# Side-chain recognition between a minibinder and a DUF2384 protein

The target was a DUF2384 domain-containing protein from Steroidobacteraceae.

Target sequence: MTSIQVRRHDLGQHIAPDILKLWSNDGVADYKRIAELWHLSKADLSKISDVSPASVRFDVNIPRPMAERLHELANIANLVAEFFRGDAHKVGLWFELANPMLGNISPRTMIRAGRYKRLLNFVLEAREAEQAARNAEQMAKSRPENH

Starting binder sequence: MTKEEREDAKRKFYTALEFFKDTLQQLRKQLARLEADANADQKELKDVAEMIELIEGAQGRFQRYLNMLIAMEQ

All structures, and all judgments that a change strengthened, weakened or maintained binding, came from computation rather than measurement.

## The target's W94 patch and alanine-rich helix

The first trial, M51L in helix 2 of the binder, was predicted to bind worse than the starting design, which remained the current lead. The methionine had rested against target F84, K90, L93 and W94, a largely hydrophobic patch to which even the lysine could offer its hydrocarbon stem. With leucine, the binder could not be placed reliably on the target. Since both side chains are nonpolar, the patch may have needed methionine's reach and flexibility.

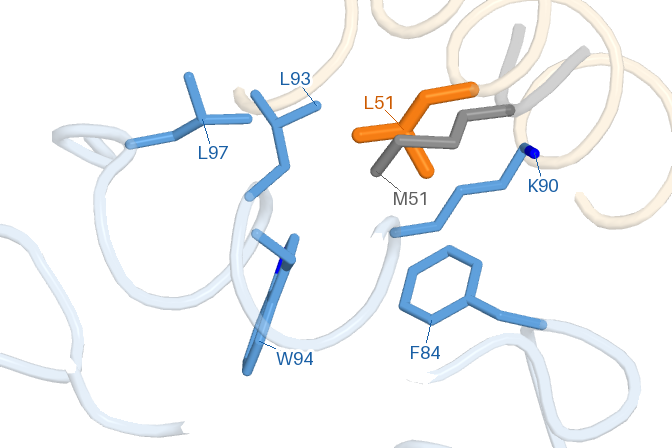
Binder substitution M51L near target F84, K90, L93 and W94, with the old side chain in gray, the new one in orange and the target's residues in blue. Dashes in these pictures mark polar contacts in a single prediction; the text counts only contacts that most of the models share.

M51W was inferior to the current lead by the score. No dependable model of the complex emerged to show what became of the contacts with target F84, K90, L93 and W94. Tryptophan offers more nonpolar surface than methionine, but its rigid double ring was probably hard to fit into a space that suited a slender chain.

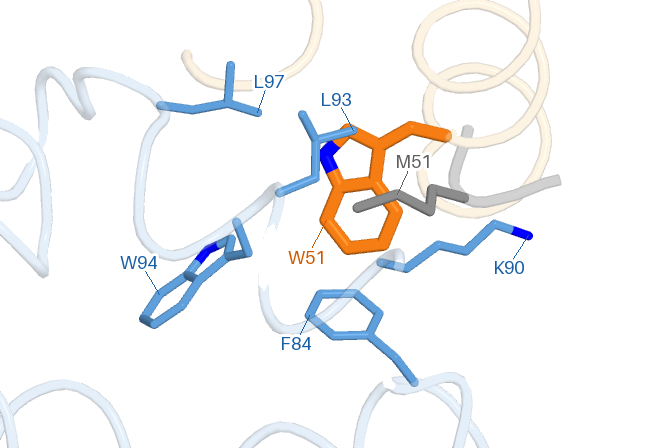
Binder substitution M51W beside target F84, K90, L93, W94 and L97.

In binder helix 1, A16E gave a variant predicted to bind worse. The alanine had only grazed target A126 and A129, and the glutamate variant had no well-defined binding position. Sparse contacts need not mean spare room: a longer, polar side chain may have crowded this target helix, and its negative charge may have been unwelcome near target E125, E128 and E130.

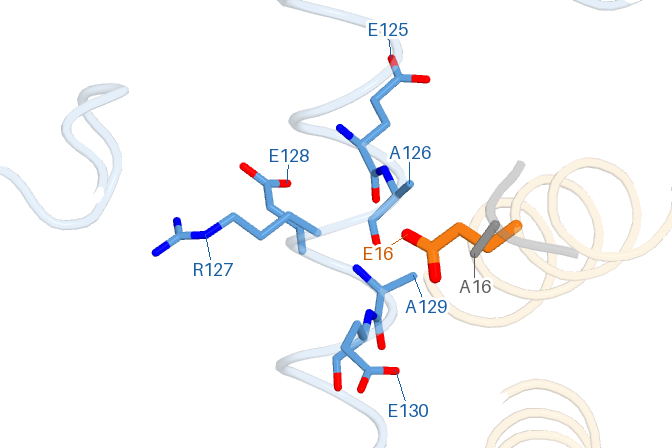
The binder's A16E variant laid onto the earlier design's pose, beside target residues E125 through E130.

Y65F, in binder helix 2, was about level with the current lead by the score and was not kept. Phenylalanine covered target A132, A133 and A136 just as tyrosine had, while binder Q26 picked up a contact with target A98. The ring apparently sufficed against these small nonpolar residues, with little contribution from the hydroxyl.

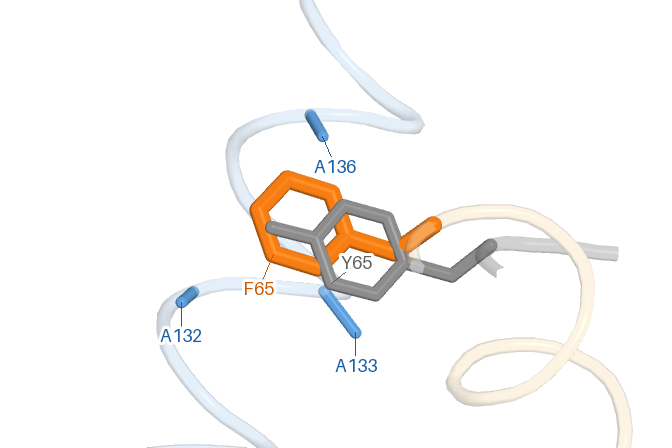
Binder substitution Y65F opposite target A132, A133 and A136.

## Binder helix 2 against target F84

The M51I variant was predicted to bind worse. Methionine's fit against target F84, K90, L93 and W94 gave way to an uncertain arrangement of the two proteins. Isoleucine branches next to the backbone and has a shorter reach, so this result, like that for leucine, suggested that hydrophobicity alone was insufficient here.

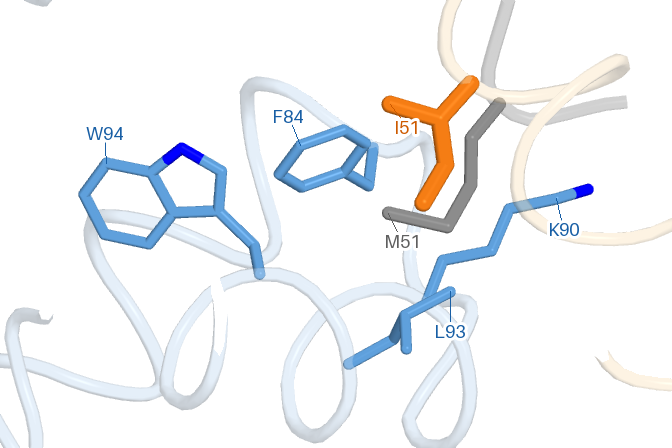
Binder substitution M51I with target F84, K90, L93 and W94.

One turn along the binder helix, L54F proved inferior by the score. The leucine had lain against target F84 and R85, whereas the phenylalanine's contacts could not be established. Aromatic rings can pair well with both phenylalanine and arginine, but only at suitable distances and angles, which this position may not have allowed.

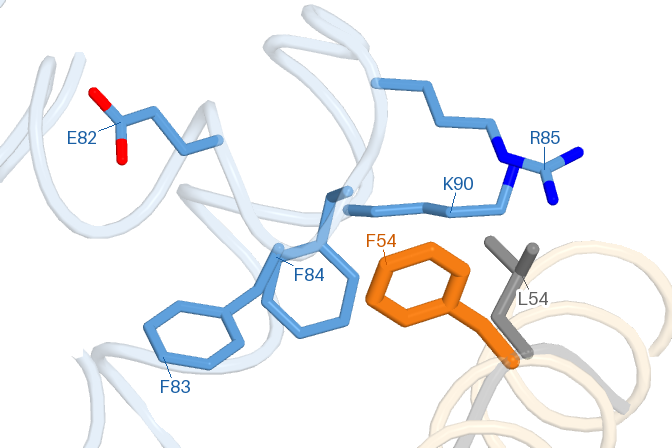
Binder substitution L54F near target F83, F84, R85 and K90.

## Charged residues around the interface

With K12L in binder helix 1, predicted binding was essentially unchanged, and the current lead kept its lysine. That residue had formed a salt bridge with target E128, while leucine leaned on target E125 and A129 instead. Binder M68 also lost touch with target A136. The new packing may have roughly repaid the lost interactions.

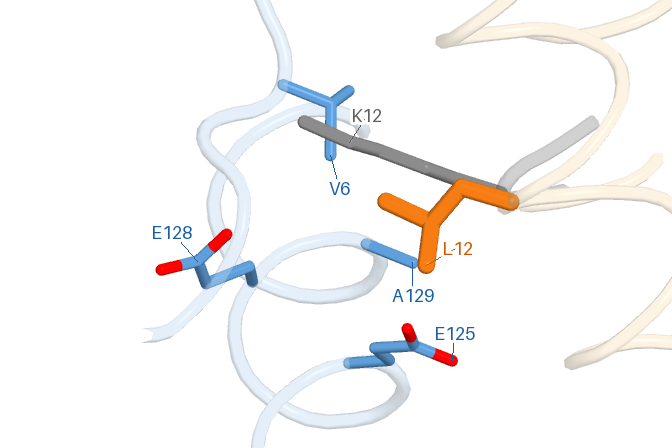
Binder substitution K12L beside target E125, E128 and A129.

E18D+E50R was predicted to bind worse. Binder E18 had touched target M101, and binder E50 had both packed against target K90 and formed a salt bridge with it. The variant yielded no trustworthy complex. Placing a positive arginine opposite that lysine was a plausible cause, although its effect could not be separated from the shortening of binder residue 18.

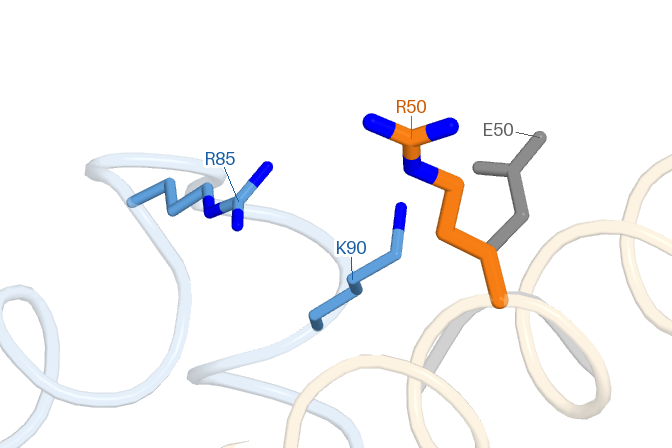
Binder substitution E50R with target R85 and K90.

The pair D47Q+R61T was inferior by the score. Binder D47 had made a salt bridge to target K90 and a hydrogen bond to target H89, despite lying near the like-charged target D87. Binder R61 had paired with target E130 and lain along target R134 and E137. The variant's placement was unresolved. Both substitutions removed a charge that had a partner across the interface, so either or both could have been responsible.

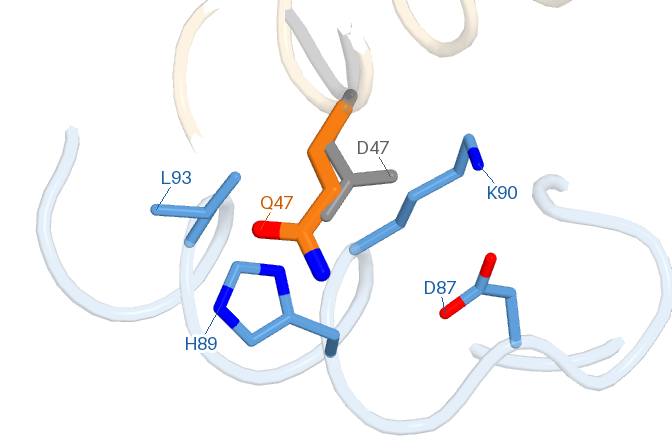
Binder substitution D47Q, with the variant laid onto the earlier design's pose, near target D87, H89, K90 and L93.

## The target surface from F84 to M101

M51Y was predicted to bind worse than the current lead. No credible arrangement replaced methionine's contacts with target F84, K90, L93 and W94. Tyrosine brought a stiff ring and a hydroxyl that is costly to bury without a partner. Taken with leucine, isoleucine and tryptophan, it pointed to a preference for a flexible, unbranched nonpolar chain.

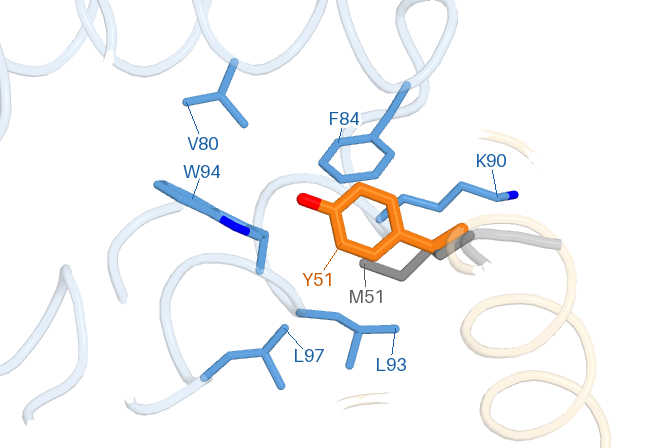
The binder's M51Y variant laid onto the earlier design's pose, among target F84, K90, L93 and W94.

By the score, E18A+L54K was inferior. It trimmed the binder side chain that had met target M101 and put a positive charge where leucine had met target F84 and R85. The new contacts were too uncertain to read. Lysine seemed a poor match for a nonpolar site beside an arginine, but the trial did not isolate it.

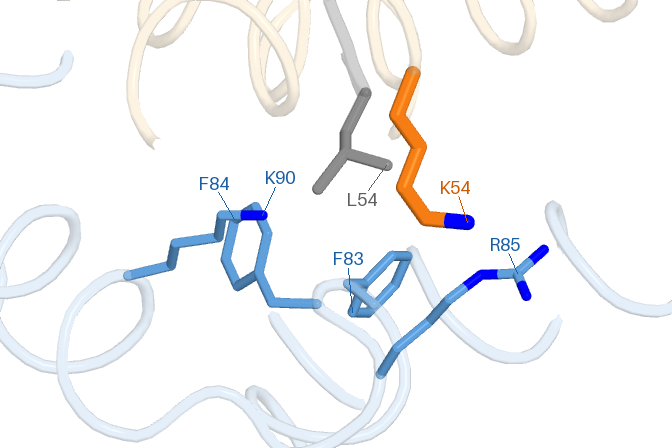
Binder substitution L54K beside target F83, F84, R85 and K90.

Combining D22K+M51D produced a design predicted to bind worse. Binder D22 had sat against the target's loop residues N99 and P100, and binder M51 against the target's W94 patch. The variant could not be positioned with confidence. Burying a short, charged aspartate in that patch would be expected to cost much of its hydration, though the charge reversal at binder position 22 may also have mattered.

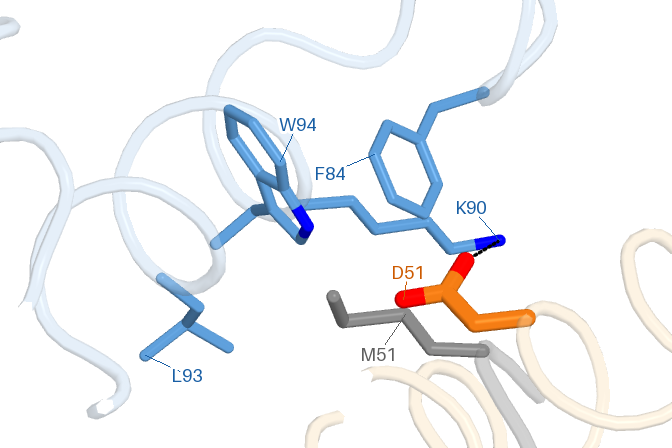
Binder substitution M51D facing target F84, K90, L93 and W94.

## The target's M101 loop and the helix from F122 to A133

F19L, in binder helix 1, was predicted to bind better and became the current lead. Phenylalanine had contacted target W94 and F122, whereas leucine settled against target M101. Elsewhere, binder I55 and A58 reached target F83 and binder F13 reached target A133, while binder M68 left target A136. Contacts gained on both binder helices suggested that the smaller nonpolar residue let the whole binder seat more comfortably.

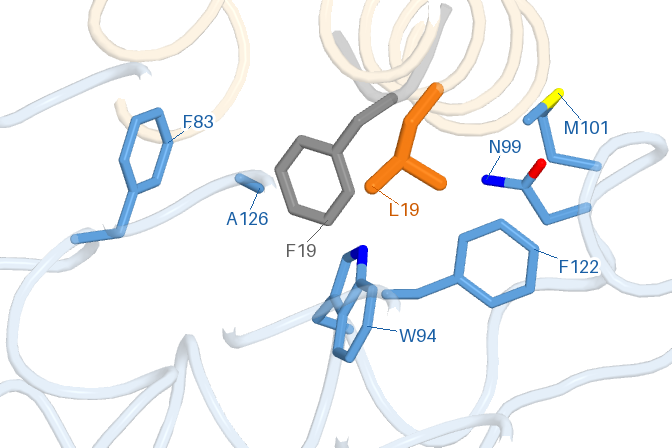
Binder substitution F19L among target F83, W94, M101 and F122.

Adding F62V in binder helix 2 gave a design far superior by the score, which took over as the current lead. Valine kept the phenylalanine's contacts with target A129 and E130 but not A133, which binder F13 also ceased to touch. On binder helix 1, T15 now met target M101, and A16 and F20 met target A126. The large ring may have propped the binder away from the target, with compact valine allowing the neighboring helix to close in.

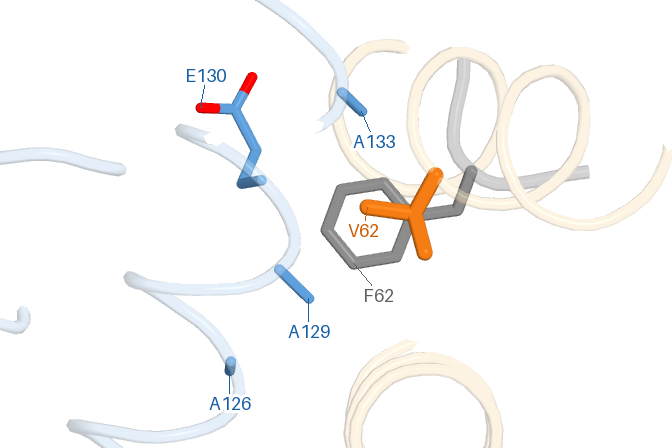
Binder substitution F62V opposite target A126, A129, E130 and A133.

A16Q was predicted to bind far worse than this current lead and was dropped. Alanine had rested on target A126. Glutamine spread across target E125, A126 and A129 and formed a hydrogen bond to the A126 backbone. However, binder T23 lost its hydrogen bond to target W94, and binder T15 and V62 lost contact with target F122 and E130, respectively. As with glutamate, the longer side chain probably lacked room, here making local contacts at the expense of the wider fit.

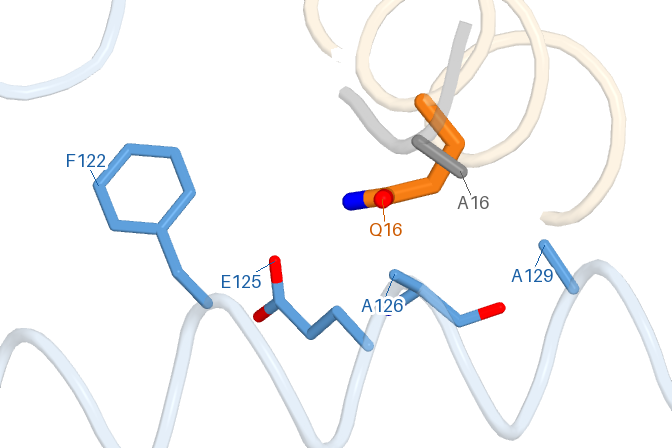
Binder substitution A16Q near target F122, E125, A126 and A129.

L19F+L54G was inferior by the score and was not carried forward. In the current lead, binder L19 touched target M101 and F122, and the restored phenylalanine added target W94 and A126. Yet binder T15 came away from target M101 and F122, and the hydrogen bond from binder T23 to target W94 disappeared. Glycine gave up binder L54's contacts with target F84 and R85 and merely brushed target F83. Renewed crowding, lost packing and glycine's tendency to loosen helices could each have contributed.

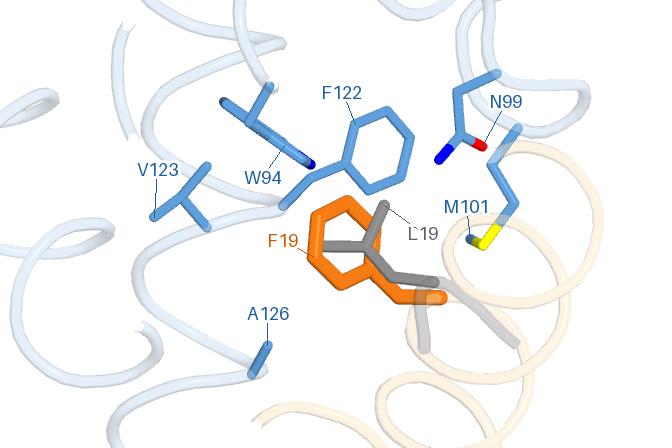
Binder substitution L19F with target W94, M101, F122 and A126.

F13S+E18R, both in binder helix 1, was predicted to bind better, and the pair was kept. Binder F13 had lain on target A129 and A132, while serine scarcely reached A129. Arginine preserved the glutamate's contact with target M101. Nearby, target E125 gained a salt bridge from binder R11 and a hydrogen bond from binder T15, although binder F20 and R61 lost contact with target A126 and E137, respectively. Less bulk and a more positive helix may have favored the approach to target E125, but neither substitution could be credited alone.

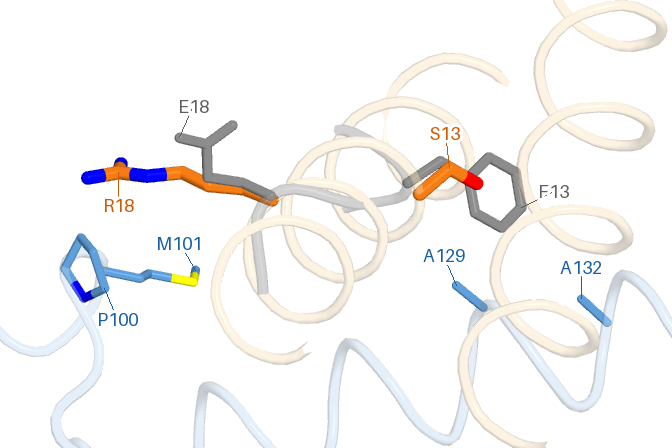
Binder substitutions F13S+E18R with target P100, M101, A129 and A132.

## The interface as a whole

The best design of the series carried F13S+E18R+F19L+F62V. It was predicted to bind far better than the starting design, and its interface was modelled with confidence.

Final binder sequence: MTKEEREDAKRKSYTALRLFKDTLQQLRKQLARLEADANADQKELKDVAEMIELIEGAQGRVQRYLNMLIAMEQ

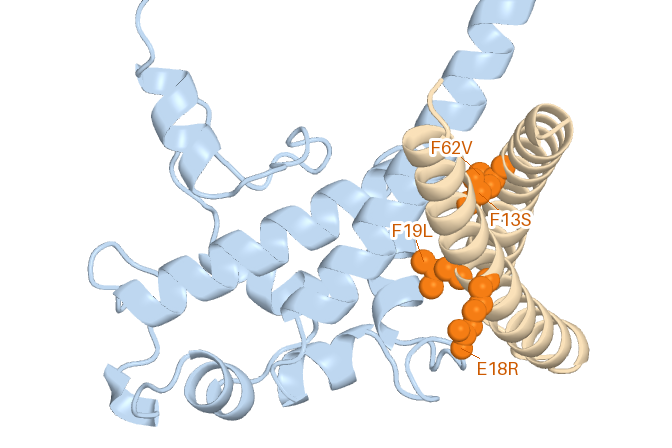
The whole final complex, with the target in pale blue, the binder in pale orange and the side chains that differ from the start as orange spheres.

The predictions favored a nonpolar center in which binder M51, L54 and I55 gathered around target F84, with binder F20 on target F83 and binder L27 on target L97. Methionine was preferred at binder position 51 over every branched or aromatic replacement tried, and leucine over phenylalanine at position 54. Variants with aspartate at 51, or lysine or glycine at 54, also fared worse, though each carried a second substitution.

Around that center, the favored model paired binder D47 and E50 with target K90, and binder R11, K12, R61 and R64 with target E125, E128, E130 and E137, respectively. Binder T15 formed a hydrogen bond to target E125, as did binder T23 to target W94 and N99. Several of these positions were never varied, so their roles rested on the model alone. Binder position 12 tolerated leucine, and position 65 accepted either tyrosine or phenylalanine.

Toward the target's M101 loop and alanine-rich helix, the predictions favored modest binder side chains: alanine at 16, leucine at 19 and valine at 62, along with serine at 13 when accompanied by arginine at 18. They argued against long polar residues at 16, phenylalanine at 19 or 62, and more generally any bulk that added local contacts while disturbing the fit of the two binder helices.